# Interface edits in a minibinder against a DUF6883 protein

A phenylalanine on a strand of the target, a DUF6883 domain-containing protein from Methylobacterium, lies beneath the first helix of a 65-residue minibinder. Nearby, the binder's second strand pairs with a target strand, while its second helix covers a patch of mixed charged and nonpolar residues. Every structure and binding outcome described here is computed, and none is measured.

Target sequence: MSRDLPSIRGLTISEDKVTCYCLNIDHPRGGPKARFLFRFGFEAGEPRVLQDSLADHLLLAPDAWTISTAQGDTKIVCEGPITSPDGRHPMIRTVWMLEDGFAAFVTLIPLSRGKPSPIT

Starting binder: NLPGIQRVLLKEGNKWLTLFVAEDASPAAIAARYERFLPFLERTRRREARGPDAEAEELDREFGQ

The predicted pose of the binder on its target:
């Protein structure tokens, strides 16, 4: 059992964090994430598709654990494949703020194993 | 998808919410879960008000990435 989480009662994802950061090729930190995600078929014009895939990642990632921050907050870290619109499943890390069984999306990080699939 | 659990999808302003409740949850049980969610949503709003990606940047430093 590689999931070490309390029961999750609910989650939230800010639409702006998806549209203005994760899918925004011009954002200094988000641009590399957007380029990665676009490669796998996510689109800036379809942010709910990414929202749905992120929720699934929290629930289903094979590796998931909590960490405590210096401020005393608890975060969830999930590592595993994300279901992508083009049918591929690249490896990513997602991070969520956790409180009282509720999770709020913080960020996603492409893992180095998410380089391009072989030419089809 | 956990056995016996359904997702209730809501939108609150610019936030997408997903509640995880029993498949047979009554409307009252769903409302109670939503009401328990509200203080967490408010604290999340406050954290995010410092900047859209400030928390993500701090987390990257803590992971050493």
């Amino acid at each position: 059992m590689s999931r070490d989480l309390p029961s999750i009662r609910g989650l939230t994802i800010s639409e702006d964090k998806v549209t203005c950061y994760c899918l925004n090729i011009d954002h200094p930190r988000g641009g590399p994430k957007a380029r990665f995600l676009f490669r796998f078929g996510f689109e800036a014009g379809e942010p709910r598709v990414l929202q749905d895939s992120l929720a699934d990642h929290l629930l289903l990632a094979p590796d998931a654990w909590t960490i405590s921050t210096a401020q005393g907050d608890t975060k969830i870290v999930c590592e595993g494949p994300i279901t992508s619109p083009d049918g591929r499943h690249p490896m990513i890390r997602t991070v969520w703020m956790l409180e009282d069984g509720f999770a709020a999306f913080v960020t996603l990080i492409p893992l180095s194993r998410g380089k391009p699939s072989p030419i089809t | 998808n956990l056995p016996g659990i359904q997702r209730v999808l809501l939108k609150e302003g610019n936030k997408w919410l997903t509640l995880f409740v029993a498949e047979d949850a009554s409307p009252a049980a769903i409302a109670a879960r939503y009401e328990r969610f509200l203080p967490f949503l408010e604290r999340t709003r406050r954290r995010e008000a410092r900047g859209p990606d400030a928390e993500a940047e701090e987390l990257d430093r803590e992971f050493g990435q």

Each step edits the template, meaning the best design up to that point.

## Step 1: R36E/E55P

Binder R36, in the first helix, forms a salt bridge with target D100 and rests on F102, close to the like charge of R9. Binder E55, in the second helix, pairs with target K75 and touches V106. Predicted binding is essentially unchanged, and the template stays. The new E36 bridges to target R9 instead, while P55 loses K75. The effects may cancel, or both may be small.

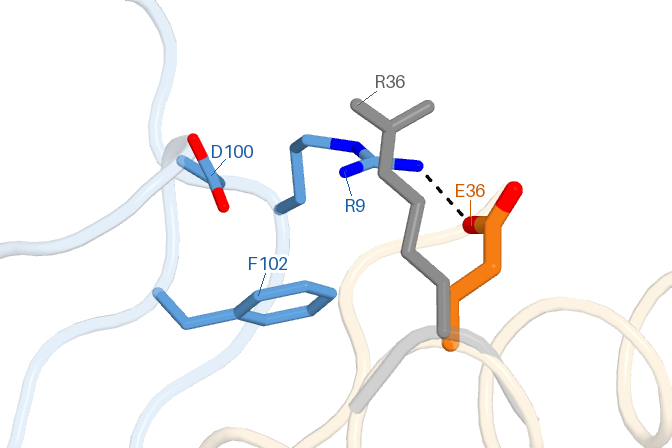
R36E beside target R9, D100 and F102, with the old side chain in gray, the new one in orange and target residues in blue. In every panel, a dashed line is a polar contact in that particular model; some don't hold up in repeat predictions, and the text doesn't count them.

## Step 2: F20L/D53F

On the binder's second strand, F20 lies against target residues I8 through L11 and L59. Binder D53, in a loop, touches target Y21 and hydrogen bonds to H27. The calculation favors the pair, which enters the template. L20 keeps the backbone hydrogen bond to target R9 with a smaller footprint, and F53 spreads across target D16, K17, C20, Y21 and H27. Covering this partly aromatic surface with a ring plausibly drives the gain, though neither edit is tested alone.

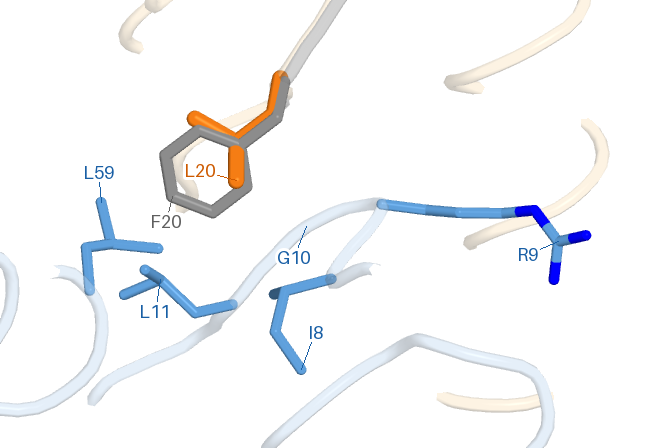
F20L with target I8, R9, G10, L11 and L59.

## Step 3: L9E/K11R

In the binder's first strand, L9 grazes target R48, and K11 forms a salt bridge with target E15. The calculation shows no clear preference, so the template is retained. E9 finds no lasting partner. R11 preserves the bridge but sits near the positive target R48, so the exchange appears to offer little.

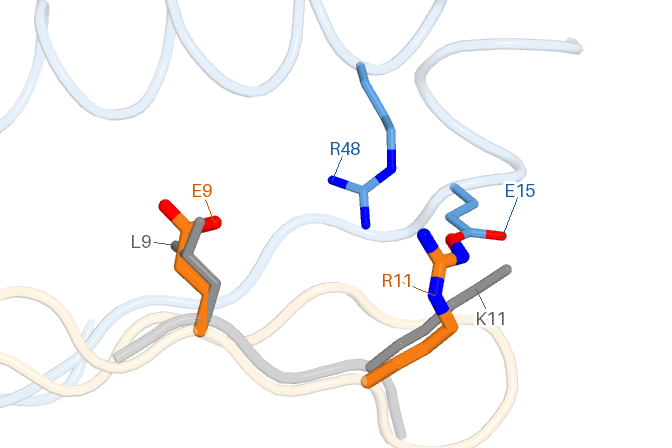
L9E/K11R with target E15 and R48.

## Step 4: F37Y/F40Y

Both rings belong to the binder's first helix, where F37 contacts target G10, L11, T12 and F102, and F40 contacts target E99, F102, A103 and A104. Predicted binding is reduced, and the edits are dropped. Y37 now touches only target R9 and F102, while Y40 hydrogen bonds to target D100 and leaves A103 and A104. The added hydroxyls probably draw the rings out of close nonpolar packing, although the share of each is unknown.

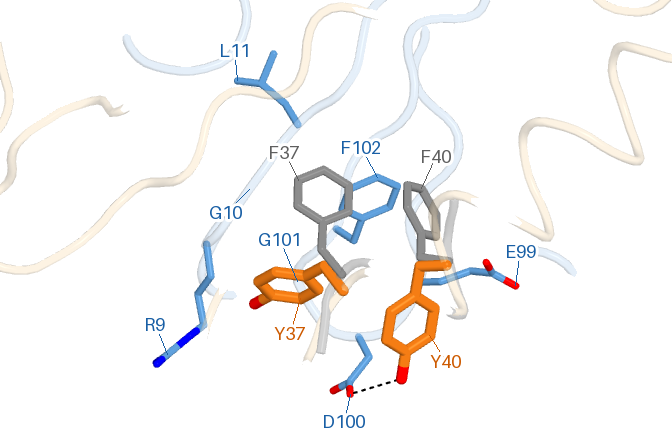
F37Y/F40Y with target R9 through L11 and E99 through F102.

## Step 5: F37N/F53Y

Binder F37 spans target G10 through T12 and F102, while binder F53 covers target D16, K17, C20, Y21 and H27. This variant is disfavored by the calculation and set aside. N37 reaches only target F102, whereas Y53 keeps all its neighbors except target D16. A small polar side chain in place of the ring at position 37 seems the likelier cause.

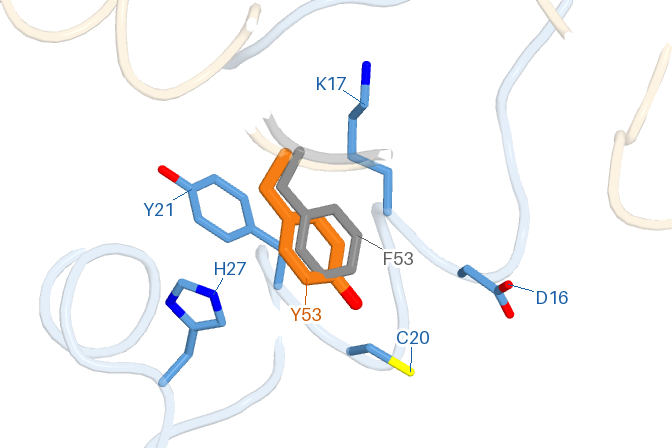
F53Y with target D16, K17, C20, Y21 and H27.

## Step 6: R7S/T44M

R7, on the binder's first strand, forms a salt bridge with target D56, and T44, on its first helix, brushes target A104. Predicted binding is about the same, and neither edit is kept. S7 loses the bridge, M44 settles against target M97 and A104, and binder R47 gains a bridge to target D73. The new contacts may simply offset the lost one.

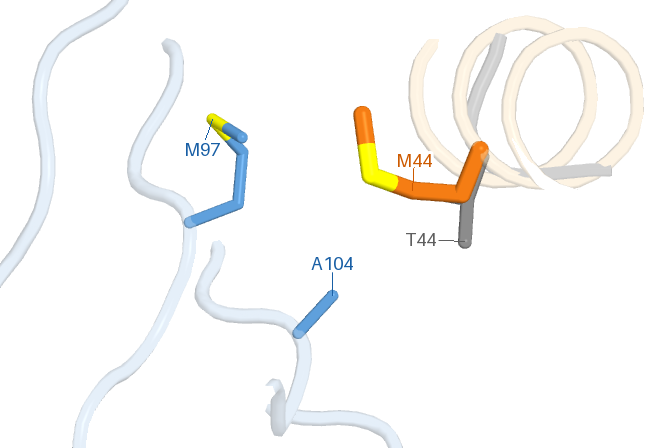
T44M with target M97 and A104.

## Step 7: K15H/L17V

These residues of the binder's second strand make only glancing contact, K15 with target T12 through E15 and L17 with target L11 and T12. Predicted binding is improved, and the variant becomes the template. H15 hydrogen bonds to target T12 and lies against I13 and S14, while V17 remains peripheral. Neighboring binder N14 gains hydrogen bonds to target S14 and the D16 backbone. A closer fit at this end of the strand may explain the gain, which belongs to the pair.

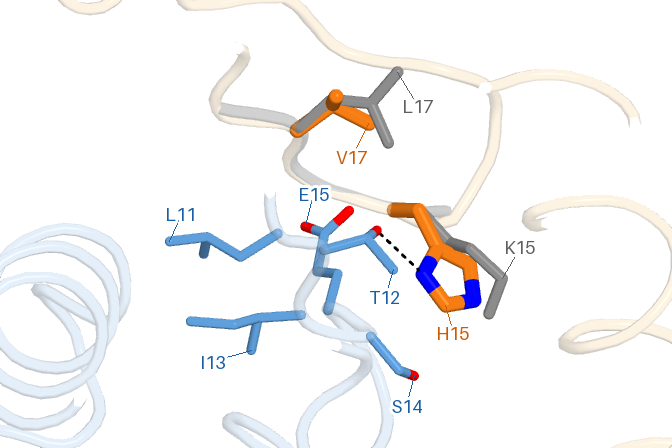
K15H/L17V along target L11 through E15.

## Step 8: L19Q/A56L

Binder L19, on the second strand, skims target R9, G10 and F102. Binder A56, in the second helix, sits against target Y21. The calculation disfavors the combination, leaving the template in place. Q19 stays marginal, while L56 reaches target K17, Y21, V106 and T107, and binder F53 loses target D16. Leucine may crowd a tight space despite its wider contact, or glutamine may weaken the binder's own nonpolar packing.

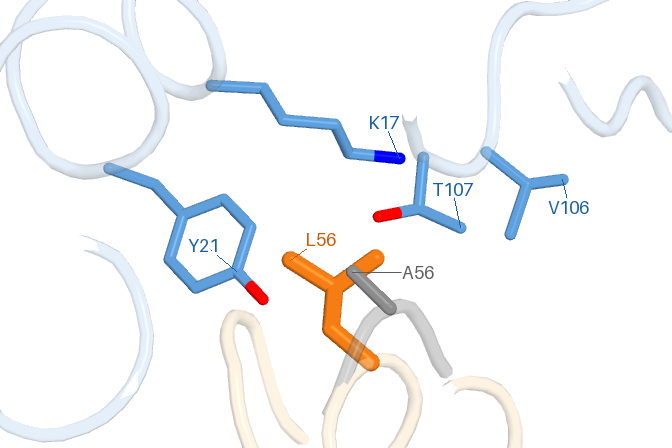
A56L with target K17, Y21, V106 and T107.

## Step 9: N1T

The binder's terminal N1 makes only slight contact with target L60. With threonine there, predicted binding is effectively unchanged, and the edit is not adopted. T1 is just as loosely engaged, suggesting that the position contributes little.

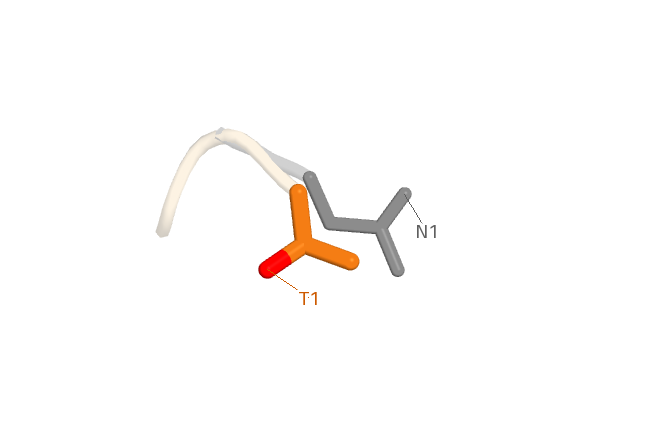
N1T, with no target residue near enough to be drawn.

## Step 10: V17E

Binder V17 lies at the fringe of target L11 and T12. Glutamate reduces predicted binding, so valine stays. E17 rests against target T12, and binder F37 and L41 regain contact with the same target strand, so the contacts do not explain the loss. Possible causes are the cost of partly burying a charge and glutamate's weaker preference for strands.

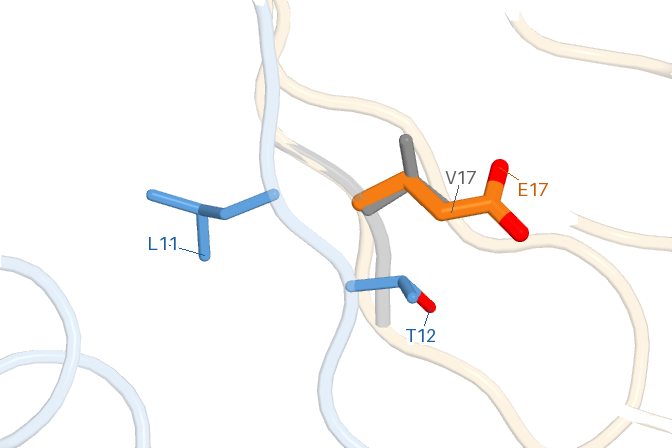
V17E with target L11 and T12.

## Step 11: L59A

In the binder's second helix, L59 presses against target K75, V95, V106 and T107. Alanine is favored by the calculation and joins the template. A59 hardly reaches those residues, but binder A56 gains target K17, and binder F63 trades target I109 for K75 and V77. Binder E55 loses its bridge to target K75. Removing bulk probably lets the helix seat differently, to the benefit of neighboring side chains.

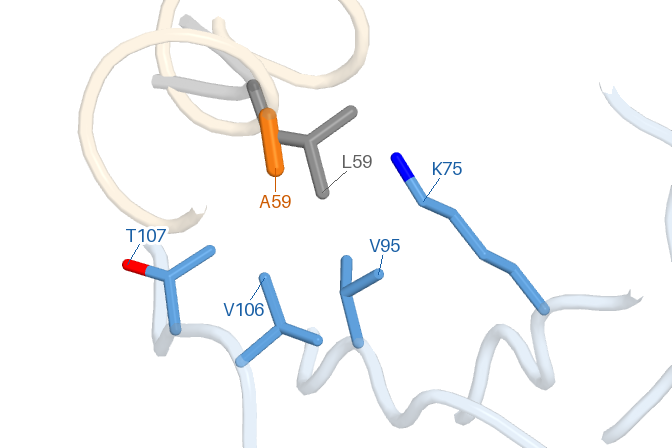
L59A with target K75, V95, V106 and T107.

## Step 12: T18I/A56D

Binder T18 touches target L11 and pairs with it through the backbone, while binder A56 sits against target K17 and Y21. Predicted binding is reduced, and the template holds. I18 keeps the same contacts. D56 adds target T107 and a salt bridge to K17, but that bridge may not repay the cost of stripping water from a carboxylate. A contribution from I18 cannot be excluded.

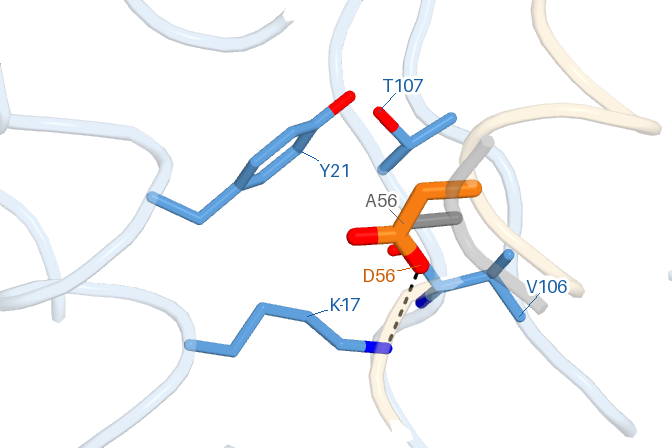
A56D with target K17, Y21, V106 and T107.

## Step 13: A56D/D60R

Binder A56 contacts target K17 and Y21. One helical turn along, binder D60 hydrogen bonds to target Y21 and T107 and forms a salt bridge with K33. The pair is disfavored by the calculation and discarded. D56 touches target Y21 and T107 without a salt bridge, and R60 gives up the aspartate's network to lie near the positive target R29. Charge reversal is likely unsuitable here, although A56D, shared with step 12, could also account for the loss.

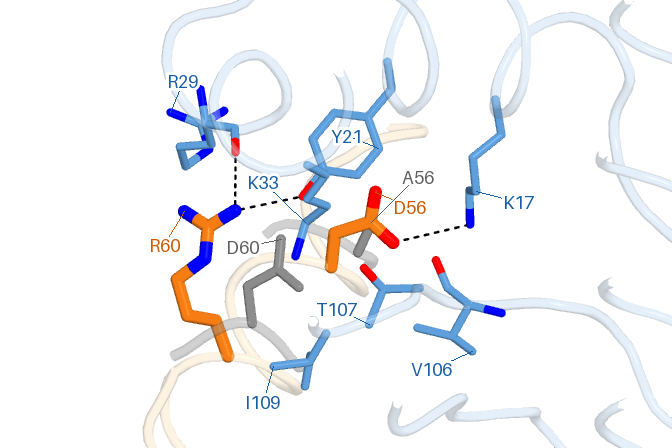
A56D/D60R with target residues including K17, Y21, R29, K33 and T107.

## Step 14: F37L

In the current template, binder F37 touches target T12 and F102. Leucine leaves predicted binding roughly unchanged, and phenylalanine is retained. L37 holds on to target F102, while binder L41 takes up T12. Together with steps 4 and 5, this suggests that nonpolar character matters more here than an aromatic ring.

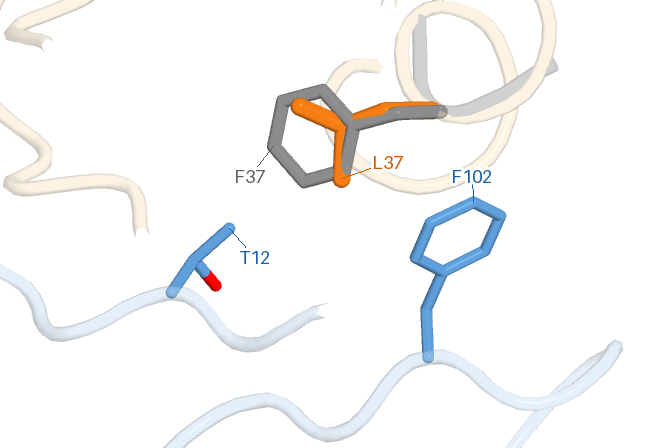
F37L with target T12 and F102.

## Step 15: A56S/A59V

Binder A56 rests on target K17 and Y21, and binder A59 only grazes target K75, V95, V106, T107 and I109. The calculation rates the variant about level with the template, which stays. S56 keeps target Y21 and hydrogen bonds to the V106 backbone. V59 restores the contacts that leucine made, and binder F63 shifts back toward target I109. Modest increases in size appear tolerable, at least in combination.

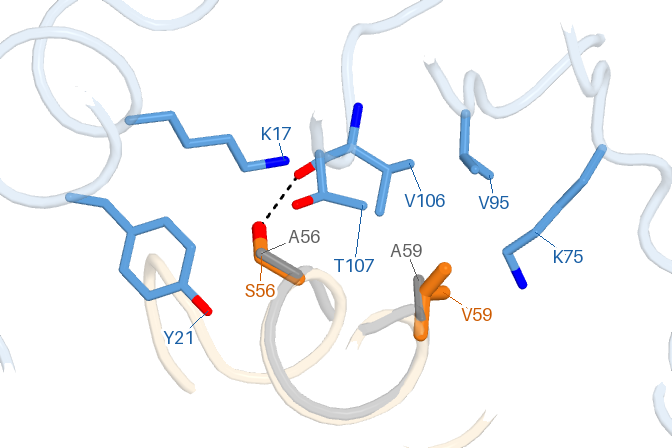
A56S/A59V with target K17, Y21, K75, V95, V106 and T107.

## Step 16: L19Q/D60P

Binder L19 lightly touches target R9, G10 and F102, while binder D60 links target Y21, K33 and T107. Predicted binding is sharply reduced, and both edits are rejected. Q19 remains peripheral, and P60 has no stable contact with the target. Proline removes the polar network and probably distorts the second helix. The milder loss in step 8, which also carries L19Q, points toward D60P without isolating it.

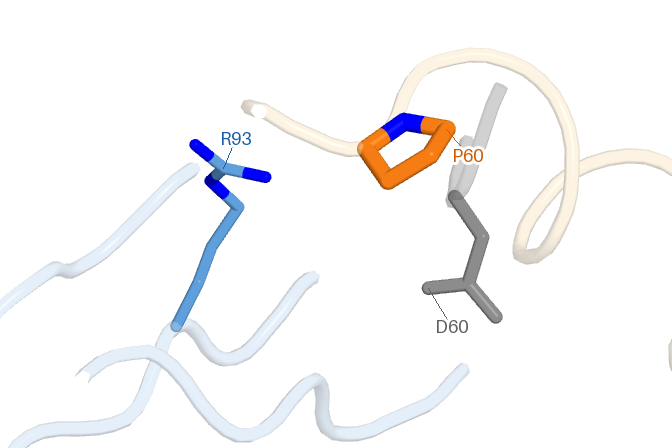
D60P near target R93, with the old binder superposed on the new pose.

## The final design

The best design is the template from step 11, carrying K15H/L17V/F20L/D53F/L59A. The calculation strongly favors it over the start and models its interface with confidence.

Final binder: NLPGIQRVLLKEGNHWVTLLVAEDASPAAIAARYERFLPFLERTRRREARGPFAEAEEADREFGQ

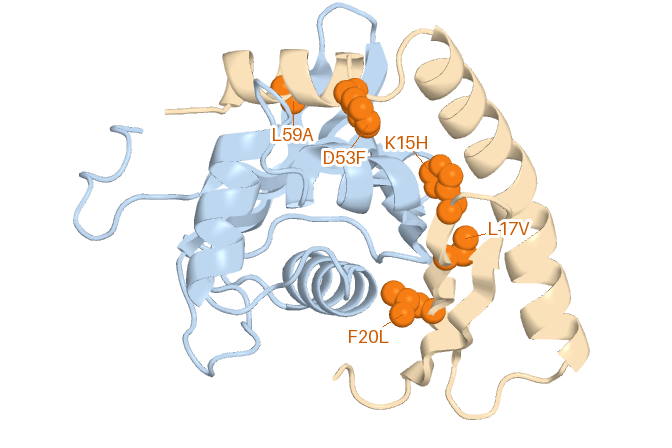
The final complex, with the target in pale blue, the binder in pale orange and side chains that differ from the start as orange spheres.

## What the target asks of a binder

The predictions favor a binder that pairs its backbone with target R9 through E15, using N14, W16, T18 and L20, with the tryptophan also covering target I13, V18, P47 and Q51. Along this strand, histidine at 15 and valine at 17 are favored together, and leucine suffices at 20. Over target F102, the preferred side chains are nonpolar: phenylalanine or leucine at binder position 37, alongside F40.

Around target Y21, the favored designs place an aromatic ring at binder position 53, a small residue at 56, and an aspartate at 60 that also reaches target K33 and T107. Alanine is preferred to leucine at 59, with valine tolerated alongside S56. Variants that alter the outlying salt bridges at binder positions 7, 11, 36 and 55 make little predicted difference.

The calculation argues directly against glutamate at binder position 17. On the less certain evidence of paired edits, it also argues against polar groups at 37 and 40, glutamine at 19, leucine or aspartate at 56, and arginine or especially proline at 60.